# A minibinder against a Streptomyces cysteine dioxygenase

The binder covers a surface of Streptomyces cysteine dioxygenase made mostly of loops, bordered by helix and strand, where exposed nonpolar side chains mingle with charged ones. Every structure here is predicted, and every statement about binding is inferred from those predictions rather than measured.

Target sequence: MNSDNDLQIAGDLLEVPHLLQPPREHPATVAEFAGLARAIAADRAQWAGLVRYDATTRWYHRLRTGPGYEVWLLSWLPGQGSGRHDHGRSSGVLTVLAGTLTEHTRRGGHALAPGAQRVFAPGYVHEVVNDTLEPAVSLHIYHPGLTEMPMLSPSRLRAAGAAPAAPYCEASTATA

Starting binder, 65 residues: MITYEEFEEFFRKNFKPFYKAYEKVRKRRGKDKLRDWDSEDWEEYRKYVKKFIRENFPDFDFFFR

Predicted starting complex, target first:
């Protein structure tokens, strides 16, 4: 179970640019996006049949586009990782659906088992990797959405072991 | 068509081939801990696993590219 510490990033959300966008009829808070992610995770019919894997780079699929946000489904074969990155202007919610991922931050590494959820403010730097011998699947919500995420532009992904960075998600790290 | 759960269970039940791939890469590279593996180490591991699945369990191949 995620603790209140995971929600403390939500306290900083009032100062992030995506929360300063004009009011919307749809929910737009990090807490609401975290809830949406948990609801999708719990309803396996929405994602389980879609999962695929790519041996070269992480596999990804945009599951949903909503007002001011995007929902992405990612899979991670052993050794696949995001590289060190931030999310540009976007807040992020990561929920592990299957397998185990490790998040590396300045404070060290954290194993994320199925059901684990992480919330990231814009500019938060981390790296996520599958350092196990089994595949993993995760769900990501970005607010605002990543309109041209380079890790979501697969024709541009050529770096061995690292996806080219989206300007918002894996900016300069994919080429390092 | 198989589900993700069936595919995940396949990996768990077929631990020996995956462990053999790990052992081969570990010994060839001299790296006992997975956290020390670089992208080339992991790519070699994945190539072996992908070949094993394609040759022995073609029903699961549609998950890989």

At the start, the binder's first helix reaches from target Arg44 past Tyr53 to Pro135 and Leu133. Its second helix lies against target Pro78 and Leu133, and its C-terminal end runs beside target Tyr53 and Leu77. Changes are always made in the binder, and each variant is compared with the template, meaning the best design so far.

## Aromatic residues of the first and second helices

The first variant combines F7M, S39A, Y45R and F62A. Binder Phe7 rests on target Tyr53, while binder Tyr45 touches target Pro78 and Leu133 and hydrogen-bonds to the latter's backbone. Binder Ser39 and Phe62 have no consistent contact. Predicted binding is reduced, and the model cannot place the variant reliably. Losing aromatic surface is a plausible cause, but no single change can be blamed.

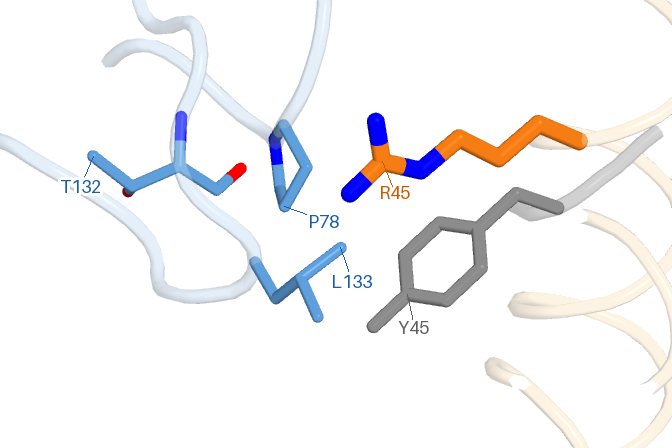
Y45R overlaid on the template's pose near target Pro78 and Leu133, with the old side chain gray, the new one orange and target residues blue. Dashes in these pictures mark polar contacts in a single prediction; the description keeps to bonds found in a majority of the models.

F7N alone replaces the first-helix ring that meets target Tyr53. This variant is predicted to bind worse, with no dependable placement. A small polar amide probably covers the tyrosine less well than a phenyl ring does.

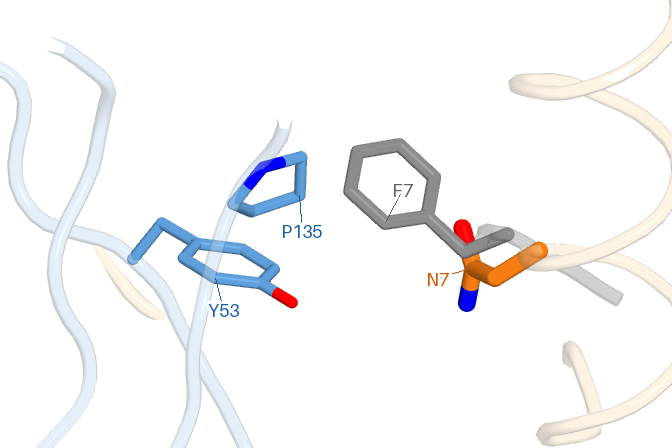
F7N overlaid on the template's pose, with target Tyr53 and Pro135.

R12N, L34M, W42L and R46S come together. Binder Arg12 grazes target Glu134, and binder Leu34 touches target Leu133. In the second helix, Trp42 covers target Pro78, Gly79, Asp131 and Leu133, and Arg46 hydrogen-bonds to the backbone of target Pro78. The set is computed to be highly unfavorable, leaving the binding mode uncertain. Leucine and serine may be too short to replace the broad indole and long arginine.

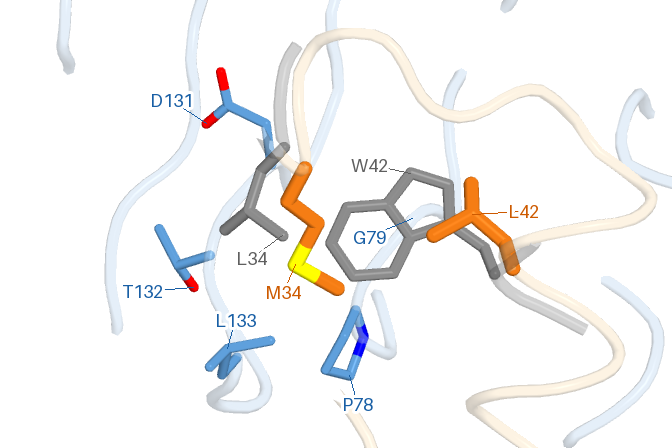
W42L and L34M overlaid on the template's pose, with target Pro78, Gly79 and Asp131 to Leu133.

F7G, F11V, Y22P and Y45G remove the binder rings that meet, respectively, target Tyr53, Pro135, Leu133, and Pro78 with Leu133. By the model, this variant is less likely to bind, and it has no well-defined position. Besides removing contact surface, the glycines and proline could destabilize the helices.

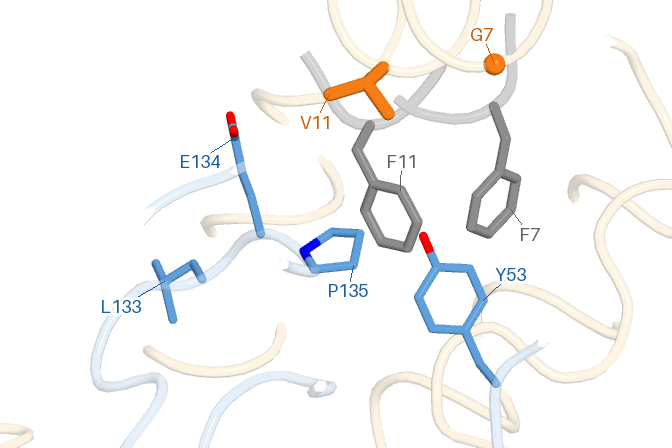
F11V and F7G overlaid on the template's pose, with target Tyr53 and Leu133 to Pro135.

## The C-terminal segment and the connecting loop

F63L alters a third-helix residue whose backbone hydrogen-bonds to that of target Tyr53. The change is predicted to be harmful, and the complex becomes uncertain. Leucine has the same backbone groups, so the contact does not explain this; the ring may help hold the segment in shape.

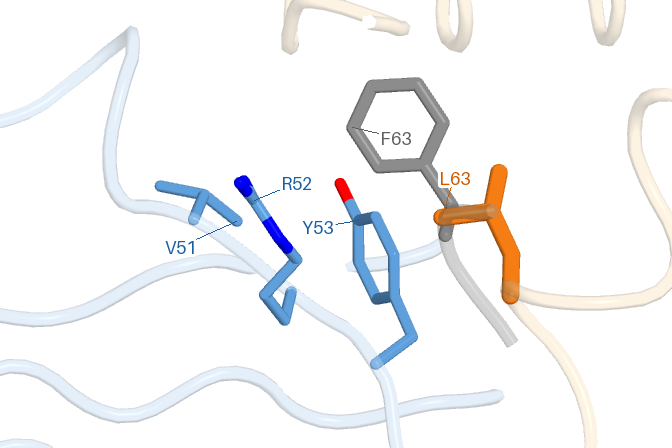
F63L beside target Val51, Arg52 and Tyr53.

L34V shortens the loop residue between the first two helices, which leans on target Leu133. Predicted binding is reduced, and no reliable arrangement emerges. Valine is also nonpolar, but it may lack the reach, or its branching may alter the loop.

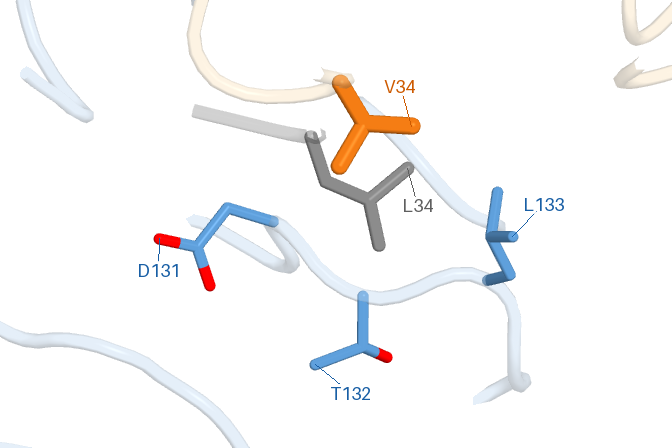
L34V beside target Asp131, Thr132 and Leu133.

L34Q puts an amide at the same contact with target Leu133. The variant is predicted to bind worse and cannot be positioned with confidence. Glutamine apparently neither replaces the leucine contact nor finds a compensating partner. The starting design remains the template.

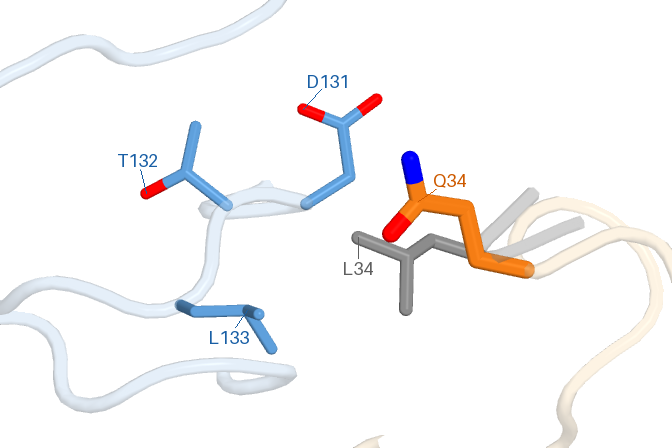
L34Q overlaid on the template's pose, with target Asp131, Thr132 and Leu133.

## The second helix and the edges of the interface

E43L replaces a second-helix glutamate that has no consistent target contact. Predicted binding is improved, and this variant becomes the template. Leu43 makes no consistent contact either, but the binder shifts. Its Glu8 gains a salt bridge to target Arg44, and its Arg65 touches target Trp59 and hydrogen-bonds backbone to backbone with target Tyr53. Binder Tyr4 leaves target Ala98 and Val137, and binder Lys50 leaves target Ala55. The benefit seems indirect, perhaps arising because leucine favors the helix or removes a charge near the interface.

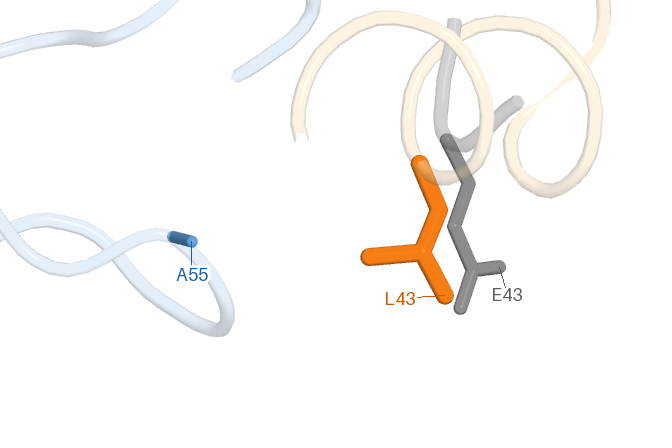
E43L with target Ala55.

F7M, D36E, Y45F and F63R are then made together. Binder Phe7 and Phe63 both touch target Tyr53, Phe63 also through a backbone hydrogen bond. Binder Tyr45 meets target Pro78 and Leu133, bonding to the latter's backbone, while loop residue Asp36 has no regular partner. The variant is much less likely to bind, by the model, and its placement is unresolved. Removing the rings beside target Tyr53 and the hydroxyl of binder Tyr45 could each contribute.

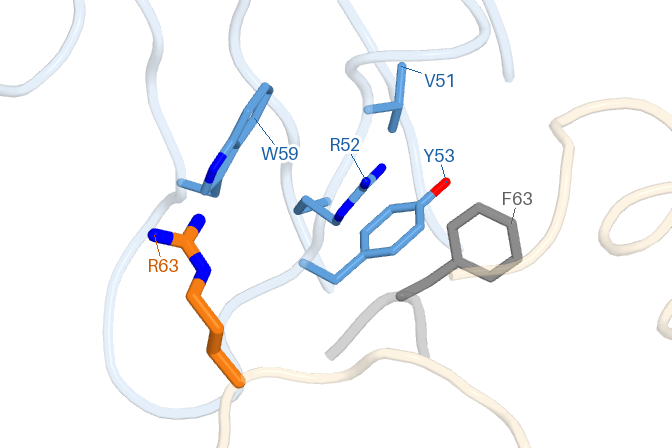
F63R overlaid on the template's pose, with target Val51 to Tyr53 and Trp59.

R29H changes a residue late in the first helix that makes no lasting target contact. It is computed to be unfavorable. His29 also stays clear, while binder Phe11 gains target Glu134 and binder Tyr4 loses its packing against target Tyr53. These distant differences give no clear explanation, though histidine generally supports helices less well than arginine.

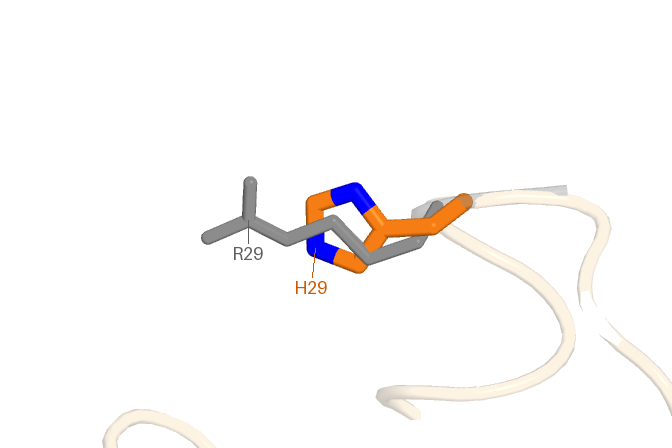
R29H, with no target residue near enough to be drawn.

## The two ends of the binder and the loop between helices

Y4T, L34I, W42E and F64K span the interface. Binder Tyr4 contacts target Trp47, Ala48, Val51 and Tyr53, with a hydrogen bond to the last. Binder Leu34 touches target Leu133, binder Trp42 covers target Pro78, Gly79 and Asp131 to Leu133, and binder Phe64 meets target Tyr53 and Leu77. Predicted binding is sharply reduced, with no trustworthy complex. Polar or charged groups probably suit these largely nonpolar patches poorly, although the effects cannot be separated.

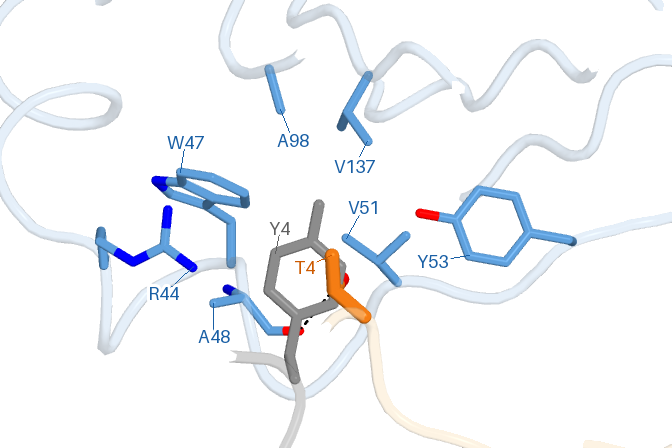
Y4T with nearby target residues including Trp47, Ala48, Val51 and Tyr53.

The next variant carries F18Y, L34F, F62L and F64R. Binder Phe18 lacks a regular contact, whereas Leu34 touches target Leu133, Phe62 target Arg52, and Phe64 target Tyr53 and Leu77. It is predicted to bind far worse, and the model does not settle on a placement. A charge beside target Leu77 or a bulky ring in the loop could be responsible.

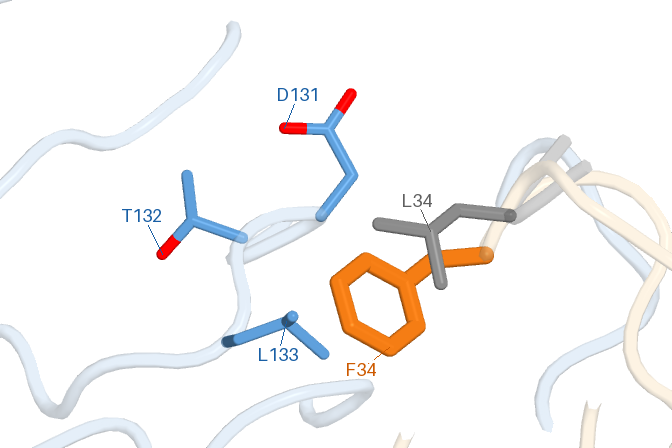
L34F overlaid on the template's pose, with target Asp131, Thr132 and Leu133.

Y4L, L34K, D61E and F64I revisit several of these sites. In the template, binder Tyr4 lies against target Trp47, Ala48, Val51 and Tyr53, hydrogen-bonding to the last. Binder Leu34 meets target Leu133, binder Phe64 meets target Tyr53 and Leu77, and binder Asp61 has no consistent partner. Predicted binding is greatly improved, and all four changes join E43L in the template.

Binder Leu4 keeps target Ala48, Val51 and Tyr53, binder Ile64 keeps target Leu77, and binder Glu61 stays free. Binder Lys34 now hydrogen-bonds to the backbone of target Asp131. As the binder shifts, its Phe11 gains target Leu77 and Pro78, and its Arg12 forms a salt bridge with target Glu134. The bridge from binder Glu8 to target Arg44 is lost, as are the contacts of binder Tyr22 with target Leu133 and binder Trp42 with target Asp131. Smaller nonpolar residues at both ends may let the first helix seat better, while lysine offers a long, flexible hydrogen-bond donor. The credit belongs to the combination.

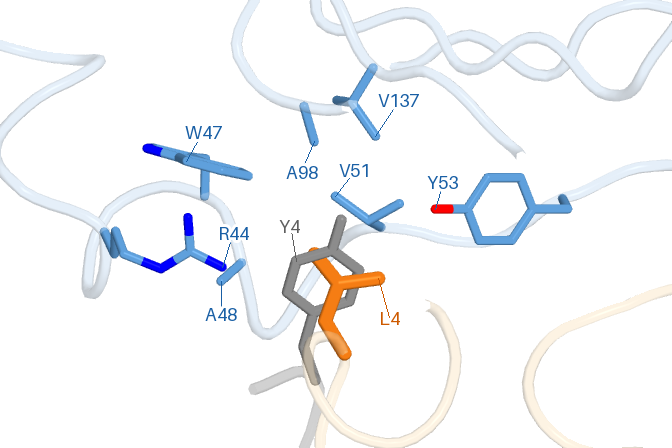
Y4L with nearby target residues including Trp47, Ala48, Val51 and Tyr53.

## Along the first helix

F18I and Y19E in the first helix accompany W37F in the loop and S39E in the second helix. Of the old residues, only Tyr19 regularly touches the target, at Leu133. The set is predicted to be very harmful. Binder Ile18 and Glu19 merely brush target Leu133, and Phe37 and Glu39 find no lasting partner. The binder moves: its Leu4 gains target Trp47, and its Tyr22 and Lys34 gain target Leu133. However, binder Phe11 leaves target Leu77 and Pro78, and the bridge from binder Arg12 to target Glu134 breaks. The gains apparently do not compensate for those losses.

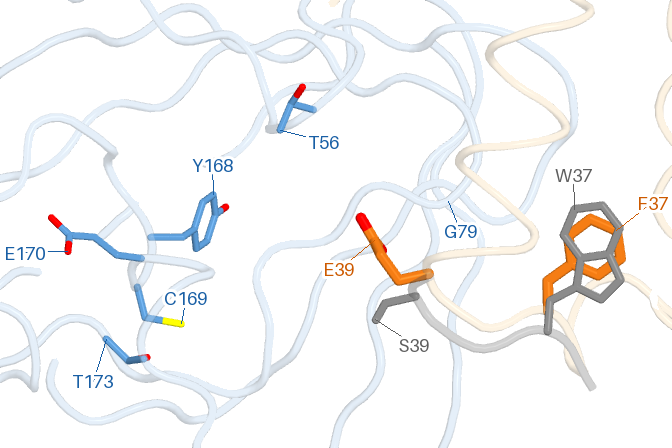
S39E and W37F with target Thr56, Gly79, Tyr168 to Glu170 and Thr173.

E8N replaces a glutamate that only skims target Tyr53 and Ala98. The variant is predicted to bind much worse and has no reliable position. Such light contact does not account for this; asparagine's poor helix propensity or the lost charge might.

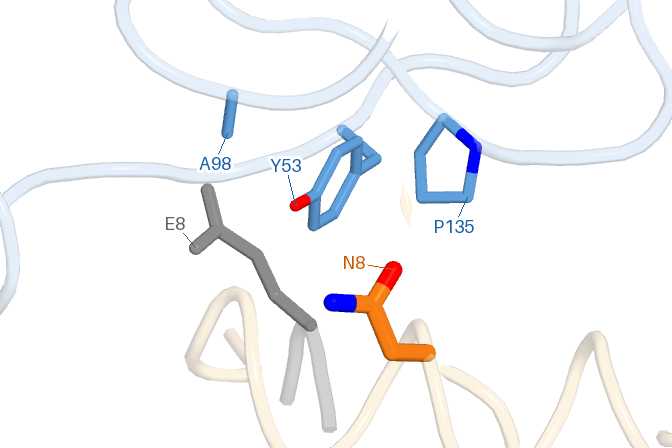
E8N with target Tyr53, Ala98 and Pro135.

Y22F removes the hydroxyl from a residue that now has no consistent target contact. It is computed to be strongly unfavorable. Phe22 also stays off the target, yet the binder shifts. Its Phe7, Trp42 and Tyr45 gain target Leu77, Asp131 and Gly79, respectively, while its Leu4, Phe11 and Trp42 lose target Ala48, Leu77 and Pro78. The hydroxyl may help maintain the binder's own shape, but the contacts do not establish this.

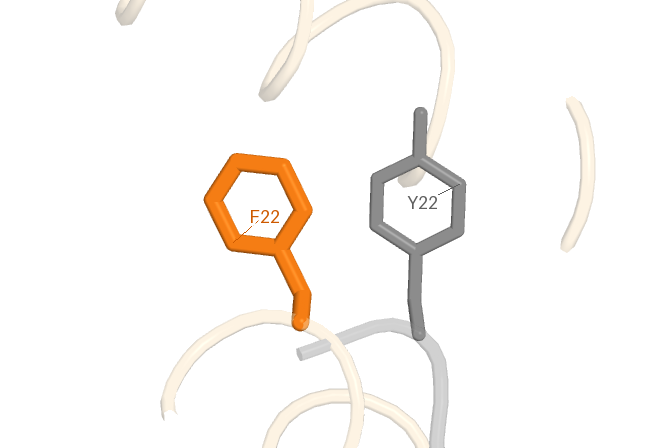
Y22F, with no target residue within drawing range.

## The complete interface

The best design carries Y4L, L34K, E43L, D61E and F64I. It is predicted to bind far better than the start, with a confidently modelled interface.

Final binder: MITLEEFEEFFRKNFKPFYKAYEKVRKRRGKDKKRDWDSEDWLEYRKYVKKFIRENFPDFEFFIR

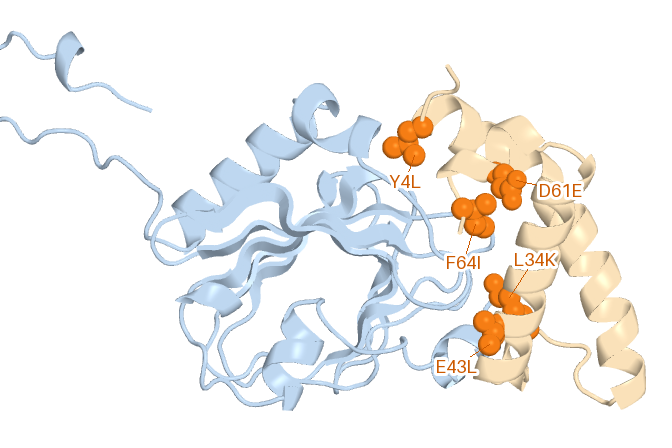
The whole final complex, with the target pale blue, the binder pale orange and side chains that differ from the start as orange spheres.

The predictions favor nonpolar cover for the target's exposed nonpolar residues. Binder Leu4 and the ring of Phe7 sit on the target's Ala48, Val51 and Tyr53 patch. Binder Phe11, Trp42 and Ile64 share target Leu77 and Pro78, with Phe11 also reaching Pro135. Binder Tyr19 covers target Leu133, and binder Leu43 now touches target Thr56.

Polar anchors surround these patches. Binder Glu5, Arg12 and Arg65 form salt bridges with target Arg44, Glu134 and Asp54, respectively. Long basic side chains at binder positions 34 and 46 reach the target backbone, the first at Asp131 and the second at Ala55 and Pro78. The backbone of binder Phe63 and Arg65 pairs with that of target Tyr53. Many of these preferences rest on modelled contacts or grouped changes rather than isolated tests.

Single changes argue against asparagine at binder position 7, leucine at 63, and valine or glutamine at 34. Grouped changes suggest avoiding charges at 42 and 64. The predictions also favor keeping binder Glu8, Tyr22 and Arg29, where substitution is computed to be harmful despite little or no target contact.